A small protein surface that mixes acidic side chains, exposed backbone and nonpolar patches poses a chemical problem: a binder must cover the greasy parts without stripping water from polar groups it cannot partner. The target here is a small ubiquitin-related modifier from the palm family, Arecaceae, and the binder is a 75-residue helical miniprotein. All structures are computer models, and binding effects are predicted by scoring their interfaces, not measured.

Target: MSVVMAKEDNRRFSERSSRINIKIVSNDGYDSVTVRVKRSVKMKDLMKAYNDRRSVDSNTFEFLLDGHRIQGEQTPDELEMKDGDEIDAMVHGHGGSFLLLYL

Starting binder: MSEEEKEILRFILEKIIQFLTRRLFRLKYLRWELNKAIDKNPNNEEAKKAKKIVKKEIKEIKKIIKILEEELEAV

Predicted starting complex, target first:
Amino acid sequence: MSVVMAKEDNRRFSERSSRINIKIVSNDGYDSVTVRVKRSVKMKDLMKAYNDRRSVDSNTFEFLLDGHRIQGEQTPDELEMKDGDEIDAMVHGHGGSFLLLYL
Amino acid sequence: MSEEEKEILRFILEKIIQFLTRRLFRLKYLRWELNKAIDKNPNNEEAKKAKKIVKKEIKEIKKIIKILEEELEAV
Repeated sequence: MSVVMAKEDNRRFSERSSRINIKIVSNDGYDSVTVRVKRSVKMKDLMKAYNDRRSVDSNTFEFLLDGHRIQGEQTPDELEMKDGDEIDAMVHGHGGSFLLLYL
Repeated sequence: MSEEEKEILRFILEKIIQFLTRRLFRLKYLRWELNKAIDKNPNNEEAKKAKKIVKKEIKEIKKIIKILEEELEAV
């Protein structure tokens, strides 16, 4: 009963990575931060960890997935996020009216 | 390539990446504003059309930045 080659168990077949890497990209010139979290984490906890790392208040950034606001009670699983997905940390009102600057 | 030429190339690549990165964030901010406008009025067809254009431009700029970052790493 010492066959190491037969140690494949149902964990390998049913195992999805319970953790994913999420890249957080901000619009204020700070380098991106990648965090590794469980797919079941509440996004508010990820946001708090980011805010603490940035030494900013909870109302500094709006966090977006593909331009849609992330709500604190959502999880990466509920957002259908995959390993390596990005979220944007956007400062409100940064740069004034972007429509005028872009047009 | 000489070390001086490499330094000049790195400087140029960094400046282009910085310029494109600023444009990318302006586009991401515009996408967010357009999403809010659509949420307020799902019949705003002009905002929907603009969003499609902005999404395409974001994708294209991200590709260009990635290429330039790979070139920068290779220098």

Each variant is made from the working design, the best so far, and compared with it. Replaced residues are always the binder's, and the partners they touch are the target's.

Q: Arg26, in the first helix, rests against the target's Phe98. What does R26Q do?

A: Predicted affinity is about the same, so the starting binder remains the working design. Gln26 has no lasting contact, which suggests that touching Phe98 contributes little.

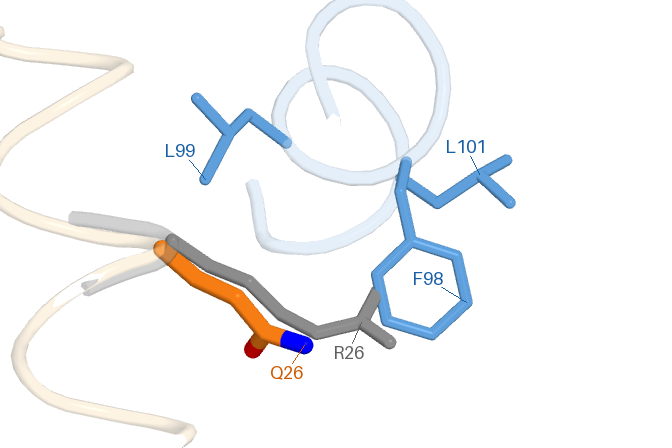
R26Q near Phe98, Leu99 and Leu101, with the old side chain gray, the new one orange and target residues blue. In every panel, a dashed line is a polar contact in that particular model; a bond that most other predictions lack is treated as absent in the text.

Q: Lys62, in the second helix, forms a salt bridge with the target's Glu86. How does K62L fare?

A: It ranks worse, and no reliable pose emerges. Leucine cannot pair with a carboxylate, so the missing charge is a likely cause.

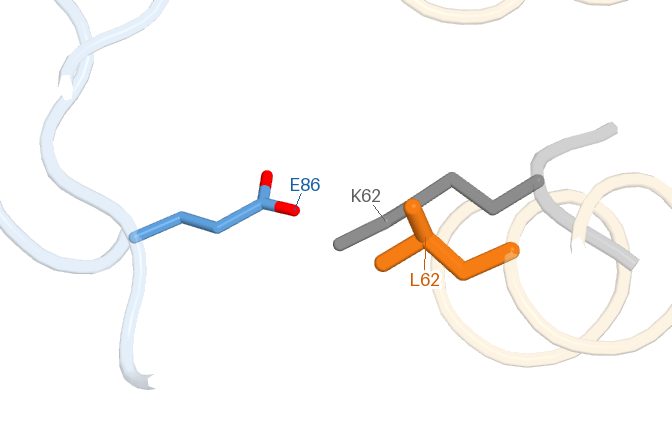
K62L beside the target's Glu86.

Q: Asn35, in the first helix, hydrogen-bonds to the backbone of Gly67 and lies against His68 in a target loop. What follows from N35L?

A: Predicted affinity rises, and this becomes the working design. Leu35 packs against Arg69, which also gains a salt bridge from the binder's Asp39. The binder's Trp32 adds a hydrogen bond to the target's Glu62 and touches Val91. These gains may outweigh the lost backbone bond.

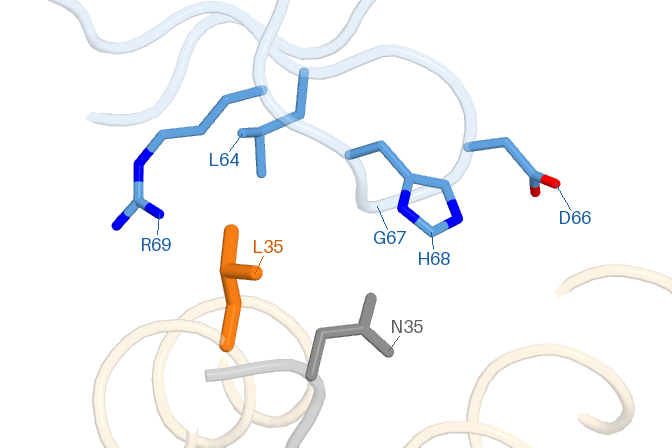
N35L beside the target's Gly67, His68 and Arg69.

Q: Arg26 now touches Tyr102, while Trp32 spreads over the target's Glu62, Leu64, Met90, Val91 and His92. What about R26E with W32T?

A: The variant ranks far worse and has no dependable pose. Threonine is probably too small to cover the tryptophan's patch, although the added acid may share the blame.

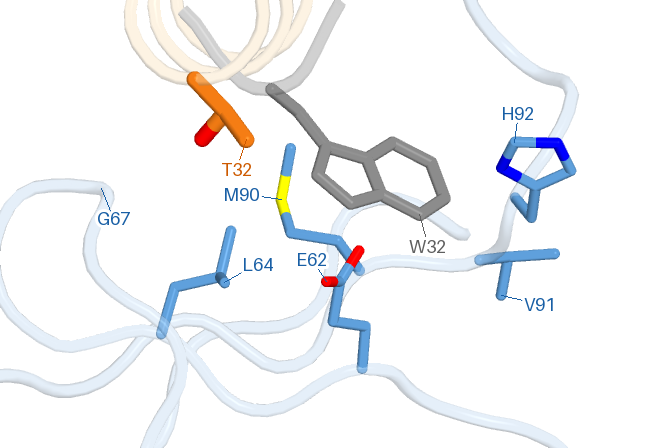
W32T among the target's Glu62, Leu64, Met90 and His92.

Q: What happens with W32R alone, exchanging the ring on that same patch for a long, positive side chain?

A: Predicted affinity is much lower. The pose shifts, with Arg32 bridging to the target's Glu62, touching Leu64 and bonding to the Gly67 backbone. In this setting, the charge pair apparently cannot repay the lost packing on Met90, Val91 and His92.

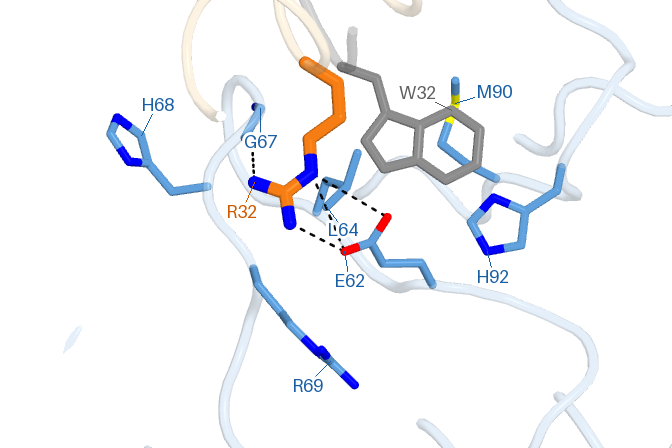
W32R near the target's Glu62, Leu64, Gly67 and Met90.

Q: In the first helix, Arg31 lies against Asp66 and Gly67 and pairs with Asp88, while Asp39 pairs with Arg69. How do R31M and D39G fare together?

A: They underperform badly in silico, leaving the placement uncertain. Both salt bridges become impossible, and glycine can weaken a helix, so the cost cannot be assigned to either replacement.

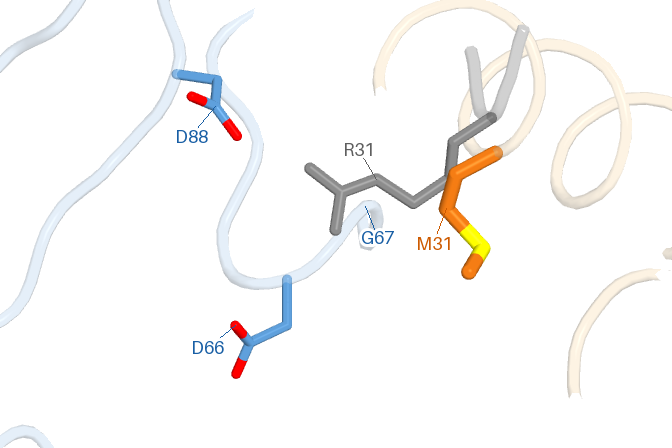
R31M near the target's Asp66, Gly67 and Asp88.

Q: Suppose R31I accompanies K62N, altering the partners of the target's Asp88 and Glu86. What then?

A: Predicted affinity falls steeply. Ile31 keeps only the Gly67 contact, and Asn62 has no steady partner. New contacts elsewhere, including one from the binder's Lys55 to the Asp66 backbone, seem a poor exchange for two charge pairs.

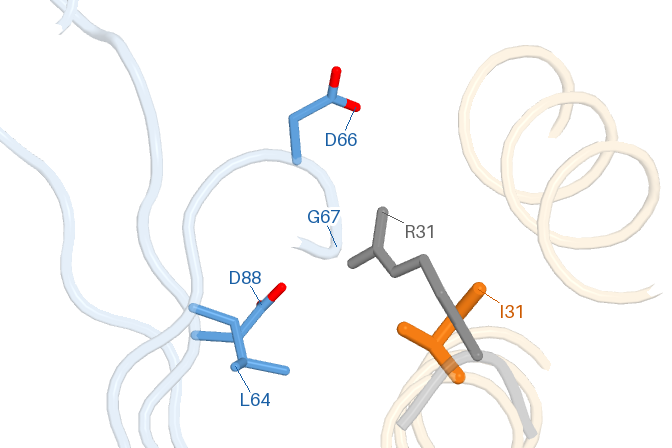
R31I beside the target's Asp66, Gly67 and Asp88.

Q: Consider R26G with W32E, at the Tyr102 contact and the patch around Leu64 and Met90. Where does this variant rank?

A: Far worse, with no trustworthy pose. Glutamate would bring negative charge near the target's Glu62 while removing the ring, and glycine may loosen the helix.

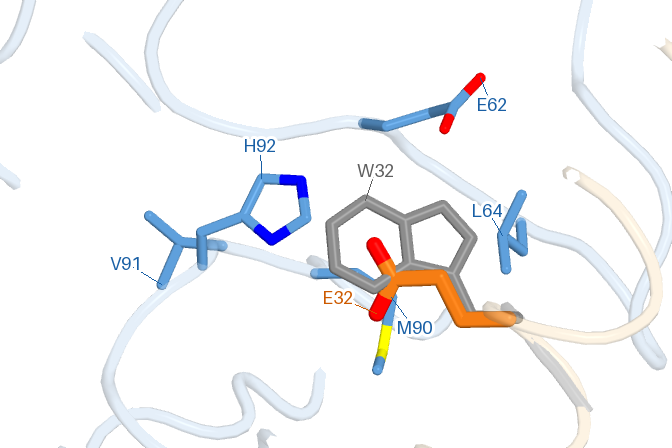
W32E, laid onto the earlier design's pose, near the target's Glu62, Leu64 and Met90.

Q: Arg23, in the first helix, has no regular target partner. What does R23I change?

A: Predicted affinity holds level, and the replacement is not kept. Ile23 finds no partner either. The binder's Arg26 loses Tyr102, again suggesting that its contacts matter little.

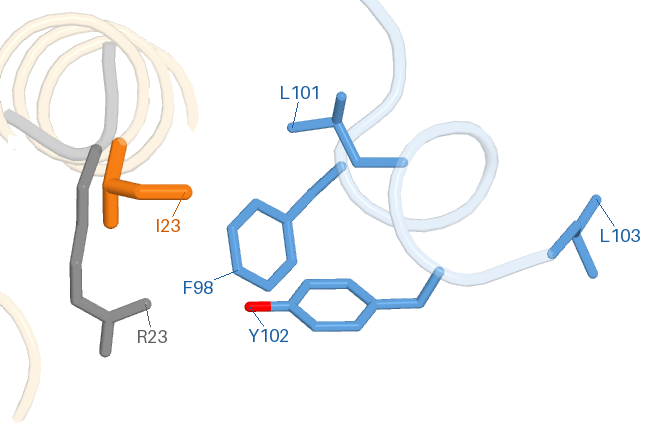
R23I near the target's Phe98, Leu101 and Tyr102.

Q: Tyr29, in the first helix, sits against Met90 and Gly95, and Lys55, in the second, grazes Asp66 and His68. What comes of Y29R with K55P?

A: The pair ranks much worse, and the model cannot place it confidently. Lost aromatic packing or a helix disrupted by proline could each explain this.

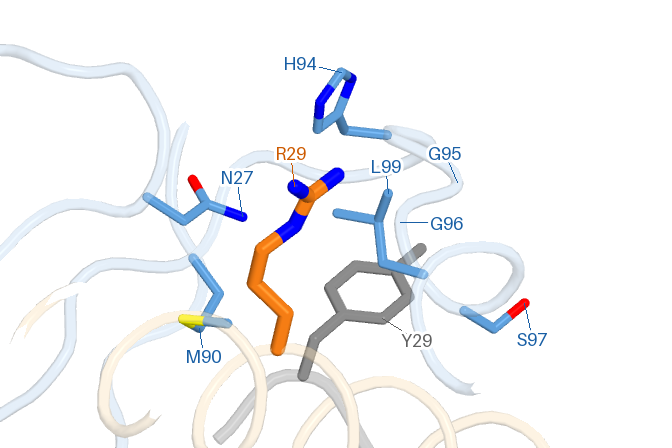
Y29R near the target's Met90, His94 and Gly95.

Q: With Trp32 on the patch around Leu64 and Leu35 against Arg69, how do W32Y and L35S perform?

A: Predicted affinity drops sharply, and no convincing pose appears. Both side chains shrink, so perhaps too little surface is covered, even with an aromatic ring retained.

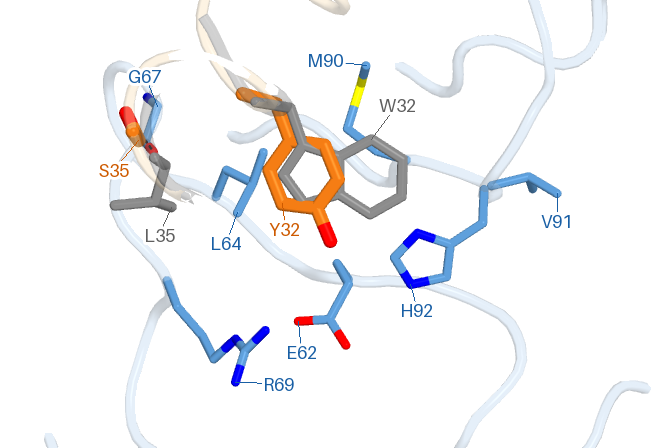
W32Y and L35S near the target's Glu62, Leu64, Arg69 and Met90.

Q: In the second helix, Lys51 only brushes Gly67 and His68, and Lys59 lacks a steady contact. What is the effect of K51E with K59N?

A: The variant underperforms in silico. Neither new residue engages the target, but the binder's Arg31 loses its bridge to Asp88 and Trp32 its bond to the target's Glu62. Making the binder less positive near an acidic surface may be responsible.

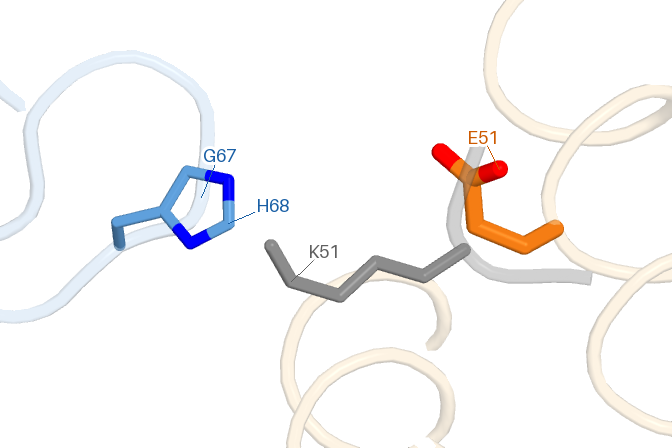
K51E near the target's Gly67 and His68.

Q: Phe25, in the first helix, touches only the target's Val25, and Trp32 covers the patch around Leu64 and Met90. What does F25W with W32R give?

A: Predicted affinity is higher, and both replacements enter the working design. In a shifted pose, Trp25 spans the target's Val25, Ser26, Asn27, Asp88 and Met90. Arg32 pairs with the target's Glu62, touches Leu64 and bonds to the Gly67 backbone, despite the like charge of Arg69 nearby. Leu35 moves onto Gly67 and His68.

Since W32R alone ranks far worse, F25W makes the difference here. Its larger ring plausibly restores nonpolar cover, including on Met90, letting the arginine serve as a charge partner.

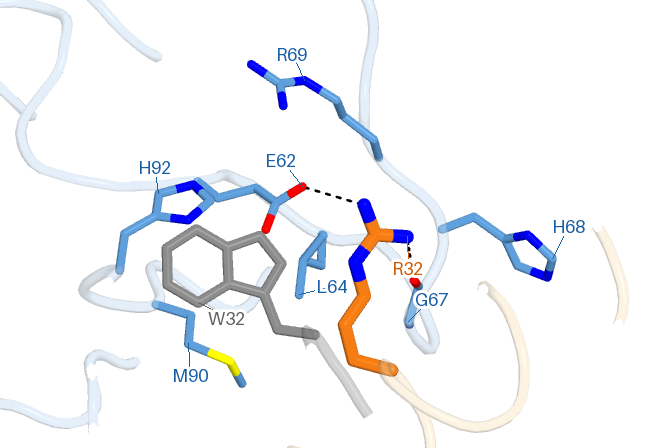
W32R near the target's Glu62, Leu64, Gly67 and Arg69.

Q: Arg22, in the first helix, skims Tyr102 and Leu103, and Lys62 still pairs with Glu86. How do R22Q and K62M compare?

A: They rank worse. Gln22 has no stable contact, and Met62 hardly reaches Glu86. This fits the earlier signs that the lysine's charge matters, though R22Q may contribute.

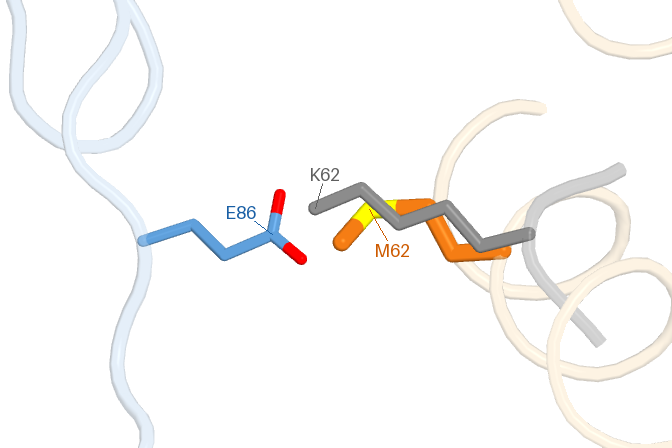
K62M beside the target's Glu86.

Q: Glu14, in the first helix, makes no sustained target contact. What does the charge reversal E14K do?

A: The ranking is essentially unchanged, and the working design stays. Lys14 is probably too distant for its charge to count.

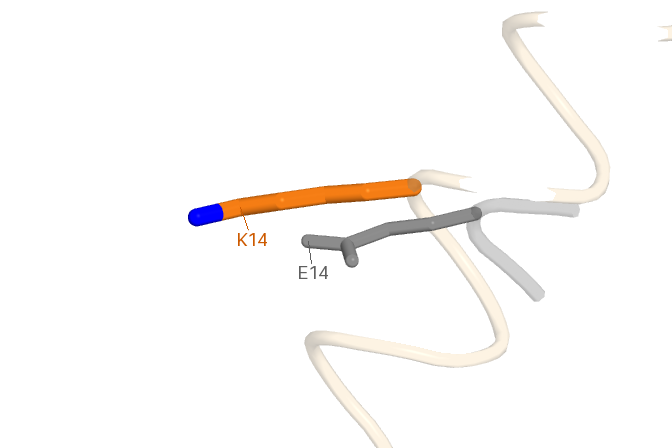
E14K, with no target residue close enough to draw.

Q: Asn43 sits in the binder's loop without a target partner. How does N43G fare?

A: Predicted affinity barely moves, so it is not carried forward. Gly43 also stays clear of the target, and loops often tolerate glycine.

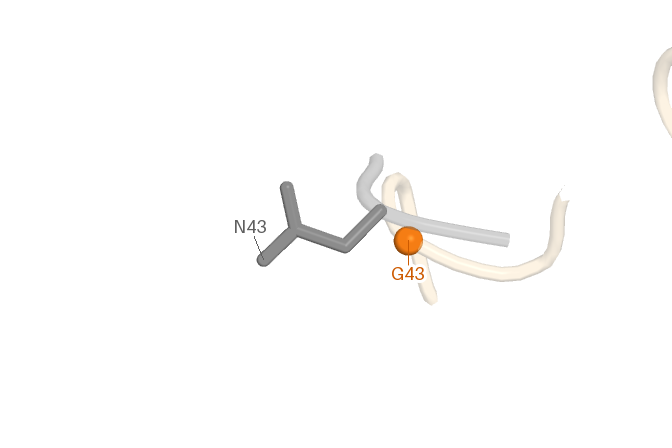
N43G, with no target residue near enough to show.

Q: Lys28, in the first helix, both packs against Asp88 and pairs with its charge. What results from K28H?

A: Predicted affinity is far lower, with no credible pose. Histidine is shorter and mostly uncharged at neutral pH, so it probably cannot sustain the salt bridge.

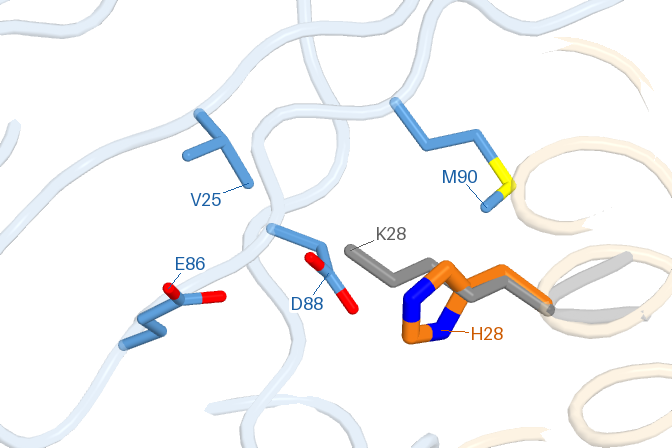
K28H, laid onto the earlier design's pose, near the target's Glu86, Asp88 and Met90.

Q: Arg22 lightly touches Tyr102 and Leu103, while Trp25 stretches from the target's Val25 to Met90. What about R22I with W25T?

A: This variant ranks far worse and cannot be placed with confidence. Losing the broad ring is the likelier cause, although the two replacements are not separated.

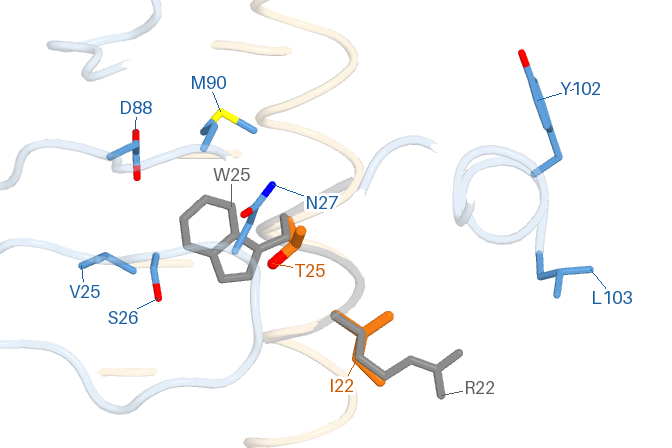
W25T and R22I near the target's Val25, Asn27, Met90 and Tyr102.

Q: Leu9, in the first helix, has no steady target contact, and Leu35 lies on Gly67 and His68. What happens with L9R and L35N?

A: The pair outperforms the working design in silico and takes its place. Arg9 gains no partner, while Asn35 hydrogen-bonds to the backbone of Asp66 and Gly67 and touches His68. The binder's Arg32 releases Gly67, and Arg31 settles against it. The shifted pose may suit an amide better than the earlier pose did, but a contribution from L9R cannot be excluded.

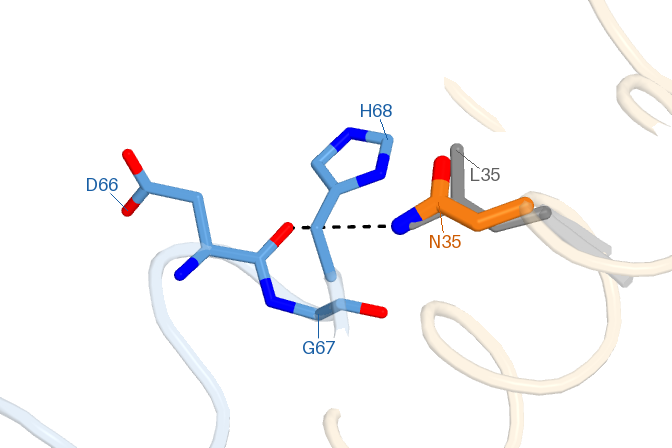
L35N beside the target's Asp66, Gly67 and His68.

That variant is the best overall, ranking far better than the start with a confidently modelled interface. It carries L9R, F25W and W32R, with position 35 back to asparagine.

Final binder: MSEEEKEIRRFILEKIIQFLTRRLWRLKYLRRELNKAIDKNPNNEEAKKAKKIVKKEIKEIKKIIKILEEELEAV

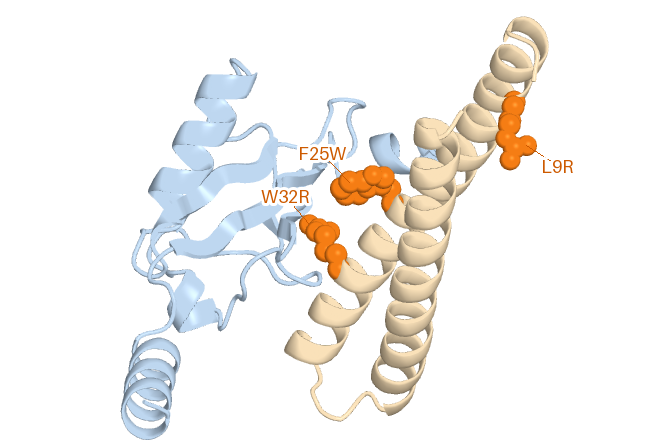
The final complex, with the target pale blue, the binder pale orange and side chains that differ from the start as orange spheres.

The predictions favor a large aromatic anchor accompanied by long, positive side chains. The binder's Trp25 covers the target surface around Val25 and Met90, and its Tyr29 rests on His92. On the binder, Lys28 and Arg31 pair with the target's Asp88, Lys62 with Glu86, and Arg32 with Glu62, although that arginine is favored only alongside Trp25. In this pose, the binder's Asn35 suits the exposed backbone of the target's Asp66 and Gly67.

The models argue against neutralizing those charge partners, leaving both positions 25 and 32 without tryptophan, or adding acids near the target's carboxylates. Helix-breaking residues also deserve caution, though they appear in helices only in paired replacements. The changes tried at binder positions 14, 23 and 43, and R26Q, leave predicted affinity about where it was.